Biochemist: What stands out at this site on the Cro/C1-type helix-turn-helix DNA-binding protein from Actinocrispum wychmicini?

Structural biologist: A loop arginine, which both chains of the starting antibody Fv touch. Every structure and outcome here is computed, and none is measured.

Biochemist: The target reads: MLLLCHAVRMEMRDLQARIAENIKVLLAITGIRTQAALARGLGWEAAKITRLLQGKQEWTLSDIVTVGEAFRLDDPFLLTRPVTEVVGAIAPVATVNRQVTEADTRQ

The starting Fv, numbered sequentially along each chain, reads: VH: QVQLQQSGGGSVKPGGSLKLSCSASGFTFSIYVISWVRQTPEKRLEWVASMYFEGWLAYPDTVKGRFTISRDTVKNIVYLQMSSLRSEDTAMYYCVRLDINNEYWGQGTTVTVSS VL: DVLLTQTPLSLPVSLGEQASISCRSSQSLLEGDGNSYLEWYLQKPGQSPKLLIYKASNRVSGVPDRFSGSGSGTDFTLKISRVEAEDLGIYYCFQNLHLPYTFGGGTKLEIK

This is the structural model for those sequences.
């Protein structure tokens, strides 16, 4: 029974690879462009970013929250989702989401 | 269509202040890296400021402490506040937005610092 | 600071000739991702600079294929296979890996 329950879950390595790929896309879209620039903004060593994006180090929960907040994701765990959902959360359609964004920022 | 419209340049004496504006149309500034680049009368290009995502600002030592990049997301405007201006700050100032495969440059605004 | 040294400073050519511009970096521009973060810009008279090449060799959309960038690490080249009148202006290399970000001194491409 327990083996069948685990058989329907996404593998941890697939989840880790998805986070890395989503961050590579975000670097390109936002214009941050370099791993060094991301590391500087996070206060991390450049080598840590490189290992994480190469899959030579696993993303911790703290890492995911830190990066997700830096990209201003309402839910940092969107980084584990398909790339279209992540991009949609950061660069919504300007006409529709402009009104929501203005309301959210009037605090 | 992405356009960057700049304003706020002019002439000031050394020690003076100016605030440059960069207004965007066709996109919002909220997620993009915005940079300021200047071109001296000798045609040298110099990077002077970048705003990554909120709270992450970068400046070269030549302007650090004197220049401040900021953003008004409601008005969709990026600013470069310049203070303690020196003659070597005389240049054409450009705002620049980075994109996945492109850059968008404003039209430039002239700043002249002279006695 | 990273110094980018461009050669030549001035490059007179005839239309239809090949042009080659060099940029040498005082520090490696190769990142751990395997890319070299060197860009090429063209500034035509009276215009703002325009990005031609990013990551040493990738043409921006809409840039003619007569422009090609090559090199890695510290030594980079921009080639124009057949110079046209609209290619005249000042070419700059730019690095955006190491703070402060820096430009080369420029190479003026002009008619003989």
């Amino acid at each position: 029974m327990l083996l069948l329950c685990h058989a329907v879950r996404m593998e941890m390595r697939d989840l880790q690879a998805r986070i890395a790929e989503n961050i590579k896309v975000l670097l390109a879209i936002t214009g941050i462009r370099t791993q060094a620039a991301l590391a500087r903004g996070l206060g991390w060593e450049a080598a840590k970013i490189t290992r994480l994006l190469q899959g030579k180090q696993e993303w911790t929960l703290s890492d995911i929250v830190t990066v997700g907040e830096a990209f201003r994701l309402d839910d940092p765990f969107l980084l584990t989702r398909p790339v279209t959902e992540v991009v949609g959360a950061i660069a919504p359609v300007a006409t529709v989401n402009r009104q929501v964004t203005e309301a959210d920022t009037r605090q | 269509q992405v356009q960057l419209q700049q304003s706020g340049g002019g002439s000031v004496k050394p020690g003076g202040s100016l605030k440059l504006s960069c207004s965007a149309s066709g996109f919002t500034f909220s997620i993009y890296v915005i940079s300021w680049v200047r071109q001296t009368p000798e045609k040298r290009l110099e990077w002077v400021a970048s705003m990554y995502f909120e709270g992450w600002l970068a400046y070269p030592d030549t302007v650090k402490g004197r220049f401040t990049i900021s953003r008004d997301t409601v008005k969709n405007i990026v600013y470069l506040q310049m203070s303690s201006l020196r003659s070597e700050d005389t240049a054409m100032y450009y705002c620049v937005r980075l994109d996945i495969n492109n850059e968008y440059w404003g039209q430039g605004t002239t700043v002249t610092v002279s006695s | 600071d990273v110094l980018l040294t461009q050669t030549p400073l001035s490059l007179p050519v005839s239309l239809g000739e090949q042009a080659s511009i060099s940029c040498r970096s005082s520090q490696s521009l190769l990142e751990g991702d395997g890319n070299s973060y060197l860009e090429w810009y063209l500034q035509k008279p009276g215009q703002s600079p325009k990005l031609l090449i990013y990551k040493a060799s990738n043409r921006v959309s809409g840039v003619p294929d007569r422009f090609s960038g090559s090199g890695s690490g510290t030594d980079f080249t921009l080639k124009i296979s057949r110079v046209e009148a609209e290619d005249l202006g000042i070419y700059y290399c730019f690095q955006n890996l190491h703070l402060p970000y820096t430009f080369g001194g420029g190479t003026k491409l002009e008619i003989k």

What does heavy-chain F53→P do?

Structural biologist: F53, in CDR-H2, rests against target I32 and A70. The design ranks far worse than the template, our best design so far, which for now is the starting Fv. No reliable pose emerges. In this setting, proline probably cannot replace the ring's hydrophobic contact.

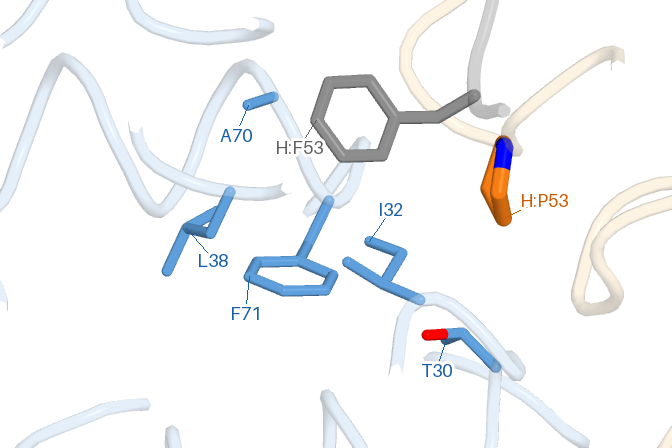
Heavy-chain F53→P near target I32 and A70, with the old side chain gray, the new one orange and target residues blue. Throughout, dashed lines are the polar contacts of just the one model drawn; the text counts only contacts that most of the models share.

Biochemist: And heavy-chain Y52→D + L98→T + light-chain Y101→L?

Structural biologist: Y52 covers target I32 and A37, L98 touches the loop arginine, R33, and Y101 hydrogen-bonds to target R40. Predicted affinity decreases sharply, and the placement becomes uncertain. A charge beside nonpolar residues or the missing hydroxyl could be responsible.

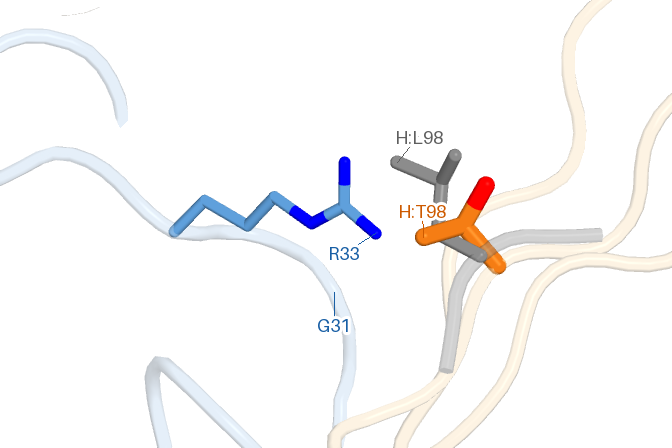
Heavy-chain L98→T beside target G31 and R33.

Biochemist: What about heavy-chain L98→M alone?

Structural biologist: L98 sits in CDR-H3 against target R33. The design ranks about level, so the template stays. Methionine keeps that contact, while a shifted pose pairs heavy-chain E103 with target R33 and brings light-chain D33 against target Q35. These additions bring no evident benefit.

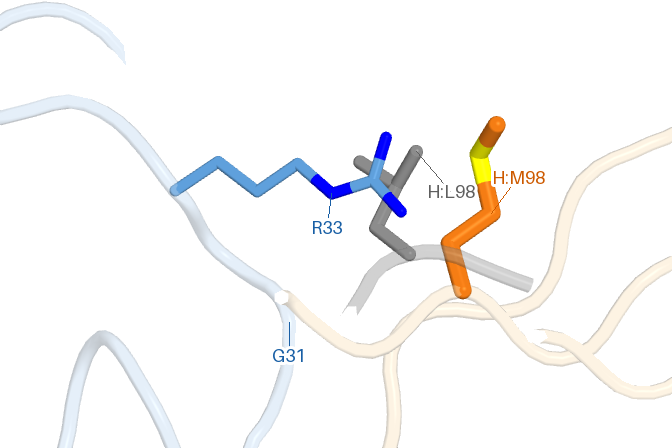
Heavy-chain L98→M beside target G31 and R33.

Biochemist: Heavy-chain Y32→W + light-chain Y37→H + Y101→R?

Structural biologist: Y32 grazes target I29 and T30. Y37 lies against target T34 and bonds to the backbone of target R33, and Y101 bonds to target R40. This comes out far behind in the prediction, without a convincing pose. Arginine facing R40 may be repelled, though any of the edits could contribute.

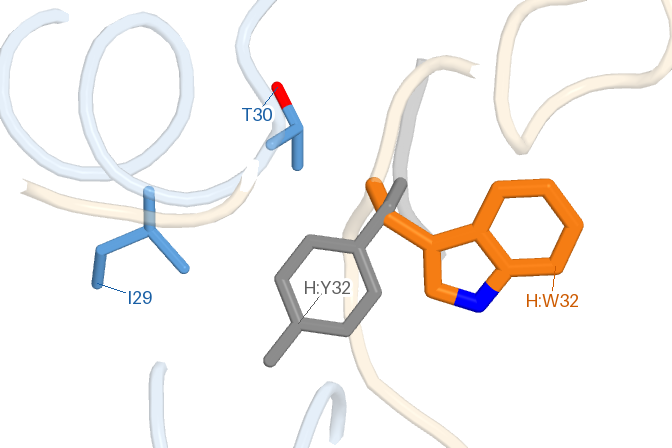
Heavy-chain Y32→W next to target I29 and T30.

Biochemist: How does heavy-chain Y52→S + I100→S fare?

Structural biologist: Y52 contacts target I32 and A37, while I100 in CDR-H3 meets target A28. It ranks much worse, and no clear complex forms. Two small polar side chains presumably bury too little nonpolar surface.

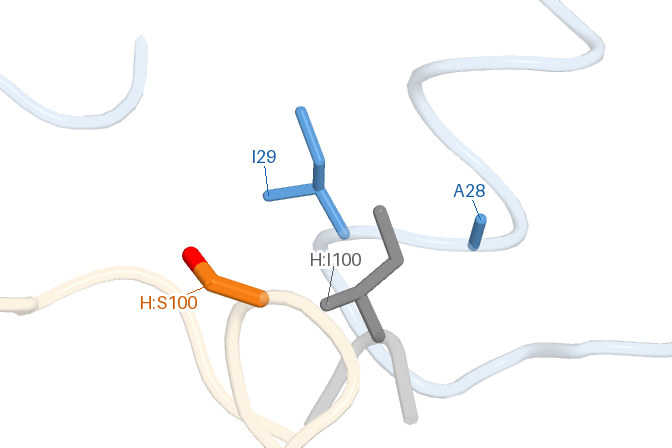
Heavy-chain I100→S near target A28 and I29.

Biochemist: And heavy-chain W56→S + N102→Q?

Structural biologist: W56 spreads over target G41, L42 and A70 and hydrogen-bonds to the G41 backbone. N102 has no consistent partner. Predicted affinity decreases steeply, with no dependable pose. Losing the broad indole is the likelier cause, but it is not isolated.

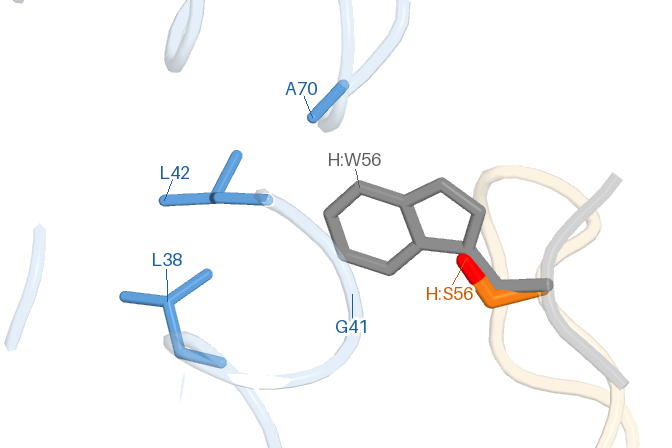
Heavy-chain W56→S facing target G41, L42 and A70.

Biochemist: What happens with heavy-chain F53→I + L98→V?

Structural biologist: F53 lies on target I32 and A70, and L98 on target R33. The pair falls far behind in the prediction, and its docking is unresolved. Both replacements are hydrophobic but smaller and beta-branched, so shape may matter more than greasiness.

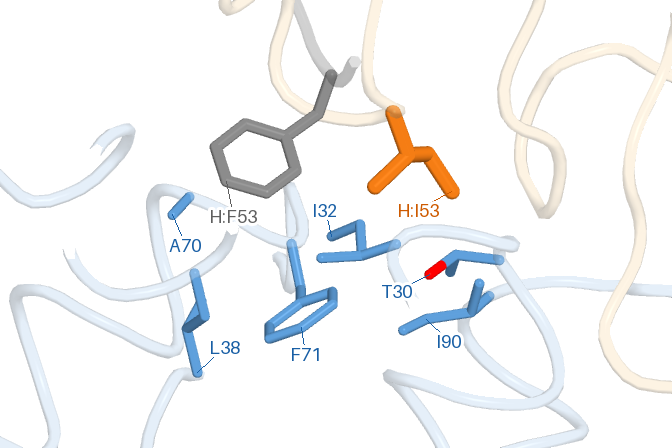
Heavy-chain F53→I near target I32, A70 and F71.

Biochemist: Heavy-chain L98→N + light-chain L99→E?

Structural biologist: The leucines touch target R33 and R40, respectively. This design ranks better and becomes the template. N98 still lies against R33, while E99, in CDR-L3, keeps the R40 contact and adds a salt bridge. That charge pairing is a plausible reason, although the edits share the credit.

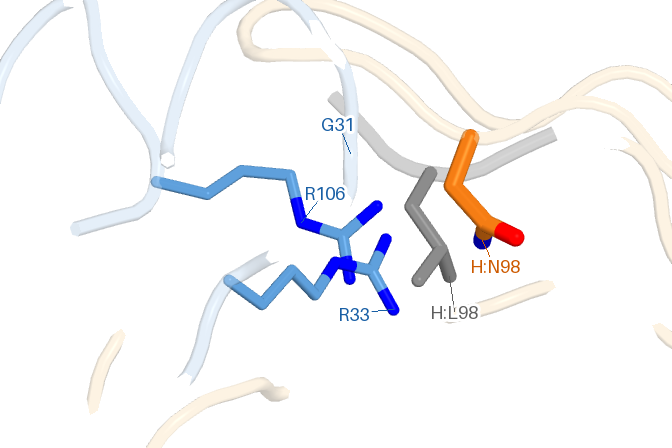
Heavy-chain L98→N with target G31, R33 and R106.

Biochemist: What about heavy-chain I31→Q + light-chain N96→K + Y101→N?

Structural biologist: I31 contacts target I90 and A91, N96 brushes target R33 and T34, and Y101 bonds to target R40. The ranking is far worse, and the pose is unreliable. Lysine brings positive charge near R33, and asparagine may be too short to reach R40.

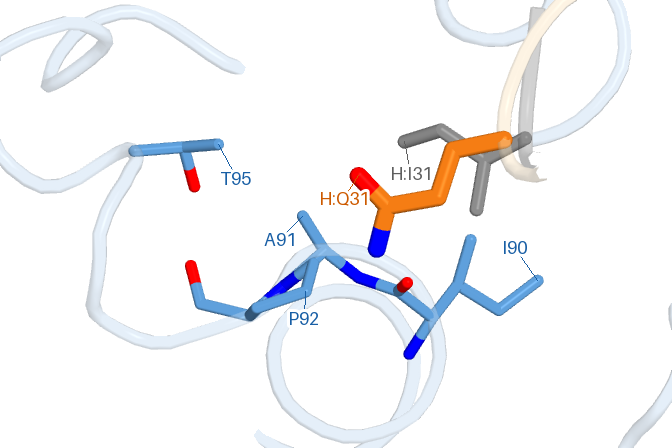
Heavy-chain I31→Q near target I90 and A91.

Biochemist: And heavy-chain I100→W + N101→Q + light-chain E31→N?

Structural biologist: I100 meets target A28, and N101 makes no lasting contact. E31, in CDR-L1, rests on target T34 and Q35 and bonds to the backbone of Q35 and A36. Predicted affinity decreases greatly, leaving no credible pose. Q35 and A36 begin a helix, where exposed backbone NH groups suit a carboxylate, so a neutral amide may serve less well. Tryptophan's bulk could also contribute.

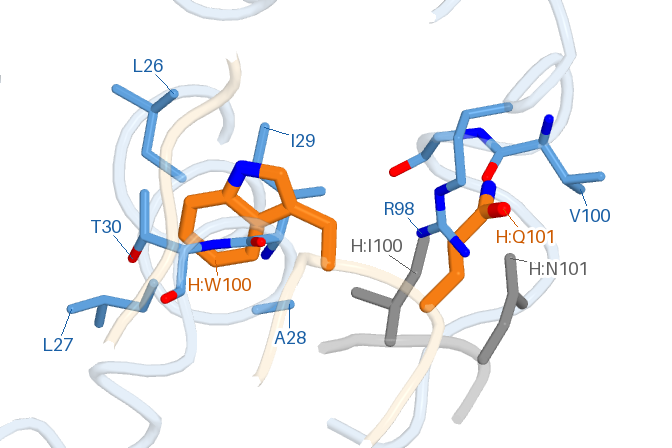
Heavy-chain I100→W + N101→Q near target A28, I29 and T30.

Biochemist: How about heavy-chain V33→T + light-chain K55→F?

Structural biologist: V33, in CDR-H1, forms a backbone-to-backbone hydrogen bond with target T30 and nestles against target G31 and I32. K55 touches target R106. The design comes out well behind in the prediction, with no settled placement. Threonine may bury a hydroxyl in a nonpolar spot, but the K55 edit cannot be excluded.

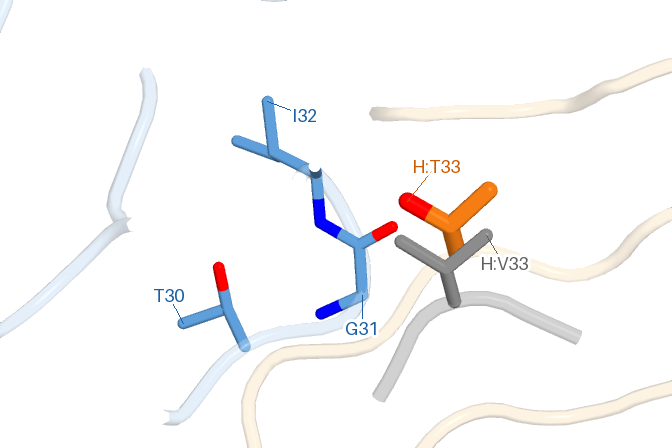
Heavy-chain V33→T against target T30, G31 and I32.

Biochemist: Light-chain E31→D by itself?

Structural biologist: E31 touches target T34 and Q35 and bonds to the backbone of Q35 and A36. Predicted affinity increases, making this the template. Aspartate keeps all those contacts. Heavy-chain F53 trades target T30 for R72, light-chain Y37 now packs against target R33, and light-chain G32 loses its bond to target Q54. The shorter acid probably caps the helix with less flexibility to give up.

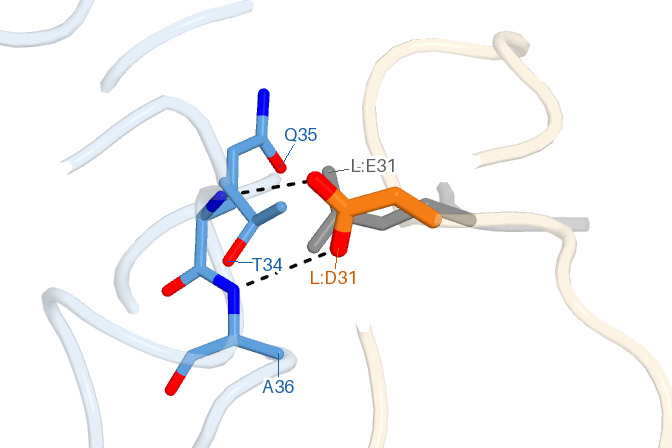
Light-chain E31→D at target T34, Q35 and A36.

Biochemist: What does heavy-chain E54→P + D99→G + I100→W do?

Structural biologist: In this template E54 only skims target R72, the D99 backbone bonds to target R33, and I100 touches target V100. It ranks worse. P54 meets target A70, G99 keeps the backbone bond, and W100 lies on R33. The pose moves, and light-chain D31 loses target T34 and A36 while light-chain Y37 loses its packing against R33. That looser light-chain hold may explain the decline.

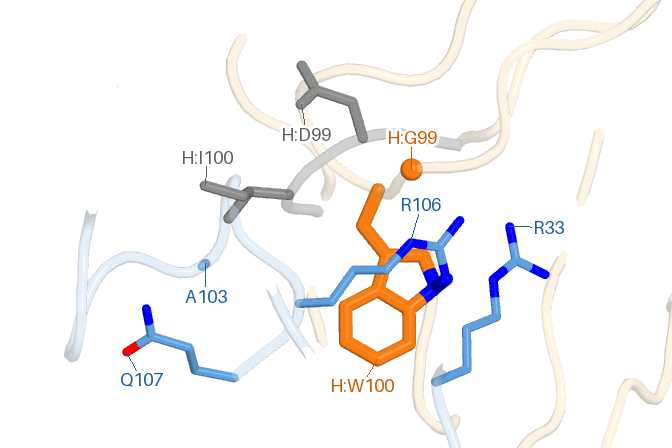
Heavy-chain I100→W + D99→G with target R33, R106 and Q107.

Biochemist: And heavy-chain F53→P on this template?

Structural biologist: F53 now touches target I32, A70, F71 and R72. The design lands far behind in the prediction, again lacking a trustworthy pose. With nothing else changed, the ring's contacts apparently go unreplaced.

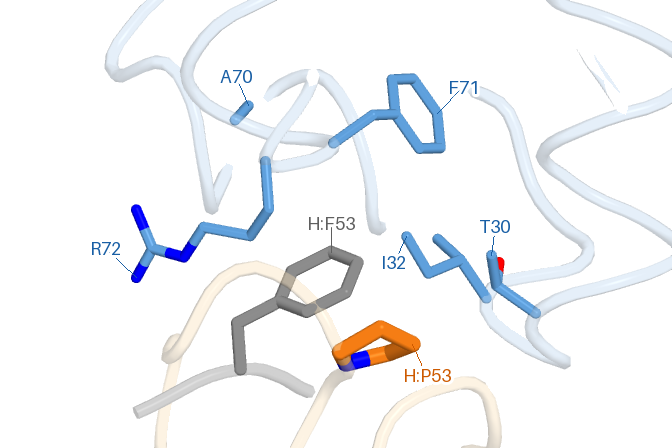
Heavy-chain F53→P near target I32, A70, F71 and R72.

Biochemist: Heavy-chain Y52→R + D99→G + light-chain L97→K?

Structural biologist: Y52 leans on target I32, and the D99 backbone bonds to target R33. L97 touches target T34 and bonds through its backbone to target R40. Predicted affinity decreases heavily, and no firm pose remains. Two added positive charges near R40 probably suit this surface poorly.

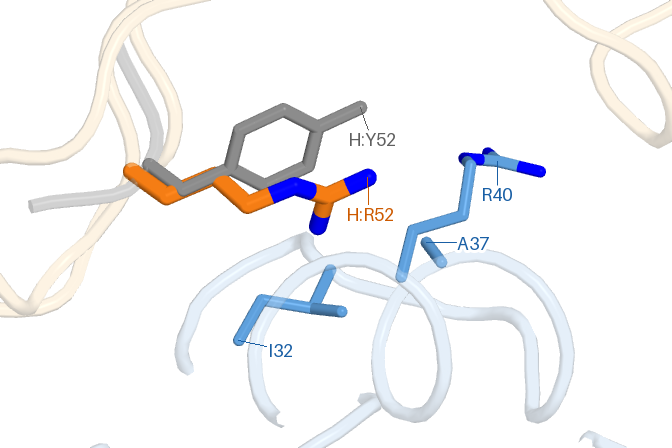
Heavy-chain Y52→R near target I32, A37 and R40.

Biochemist: What about heavy-chain I31→Y + F53→P + N102→G?

Structural biologist: I31 contacts target I90 and A91, F53 covers target I32, A70, F71 and R72, and the N102 backbone bonds to target R33. This comes out ahead in the prediction and becomes the template.

In a shifted pose, Y31 lies against target R72 and I90, P53 keeps I32 and R72, and G102 has no stable contact. Heavy-chain S30 gains a hydrogen bond to R72, and heavy-chain Y32 reaches target I29. Meanwhile heavy-chain W56 leaves target I32 and A37, and heavy-chain N98 stops packing against R33. Since proline alone ranks far worse, its effect depends on its companions. Perhaps the tyrosine uses room the phenylalanine vacates, though G102 may also help.

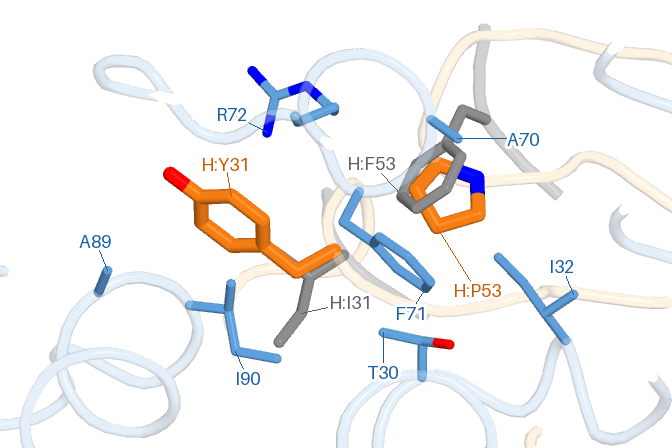
Heavy-chain F53→P + I31→Y with target I32, R72 and I90.

Biochemist: And heavy-chain Y31→I + light-chain D31→E + E99→L?

Structural biologist: Y31 touches target R72 and I90, D31 holds target T34, Q35 and A36, and E99 pairs with target R40. Restoring these starting residues ranks far worse, with no well-defined pose. P53 is left without the tyrosine, the R40 salt bridge is removed and the capping acid lengthens, so the cost cannot be divided among them.

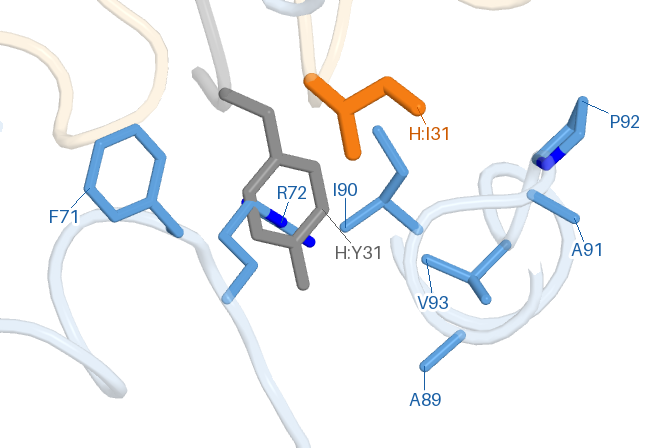
Heavy-chain Y31→I near target R72, I90 and A91.

Biochemist: Which design is best overall?

Structural biologist: The one carrying heavy-chain I31→Y + F53→P + L98→N + N102→G + light-chain E31→D + L99→E. It ranks far better than the start, and its interface is confidently predicted.

Its sequence is: VH: QVQLQQSGGGSVKPGGSLKLSCSASGFTFSYYVISWVRQTPEKRLEWVASMYPEGWLAYPDTVKGRFTISRDTVKNIVYLQMSSLRSEDTAMYYCVRNDINGEYWGQGTTVTVSS VL: DVLLTQTPLSLPVSLGEQASISCRSSQSLLDGDGNSYLEWYLQKPGQSPKLLIYKASNRVSGVPDRFSGSGSGTDFTLKISRVEAEDLGIYYCFQNLHEPYTFGGGTKLEIK

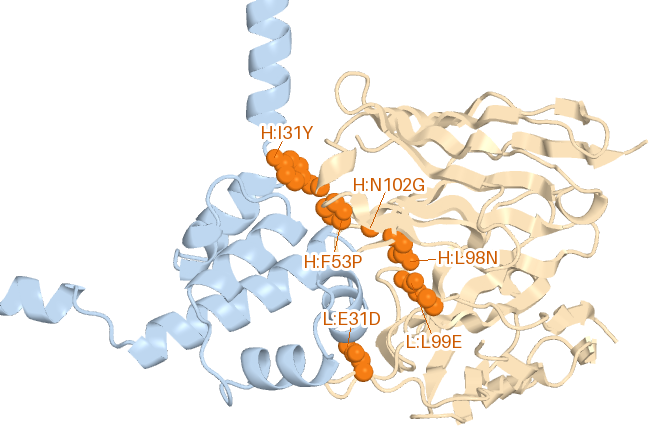
The whole final complex, with the target pale blue, the binder pale orange and side chains that differ from the start as orange spheres.

Biochemist: So what does this target want from a binder?

Structural biologist: The predictions favor nonpolar cover for target I32 and its surroundings, from heavy-chain V33, Y52 and W56. Backbone hydrogen bonds run from heavy-chain V33, N98 and I100 to target T30, R33 and A28, respectively. Target R72 and I90 take an aromatic at heavy-chain 31, with S30 bonding to R72. Heavy-chain 53 suits phenylalanine, or proline when accompanied by heavy-chain Y31 and G102.

The predictions also favor a short acid at light-chain 31 for the helix start at target Q35 and A36, the clearest single-edit gain. Target R40 suits light-chain E99 together with the hydroxyl of light-chain Y101, while light-chain Y37 rests against target R33 and T34.

They argue against adding positive charge near target R33 and R40, shrinking the contacting aromatics without compensation, and placing tryptophan at heavy-chain 100, though most of that evidence comes from combined edits.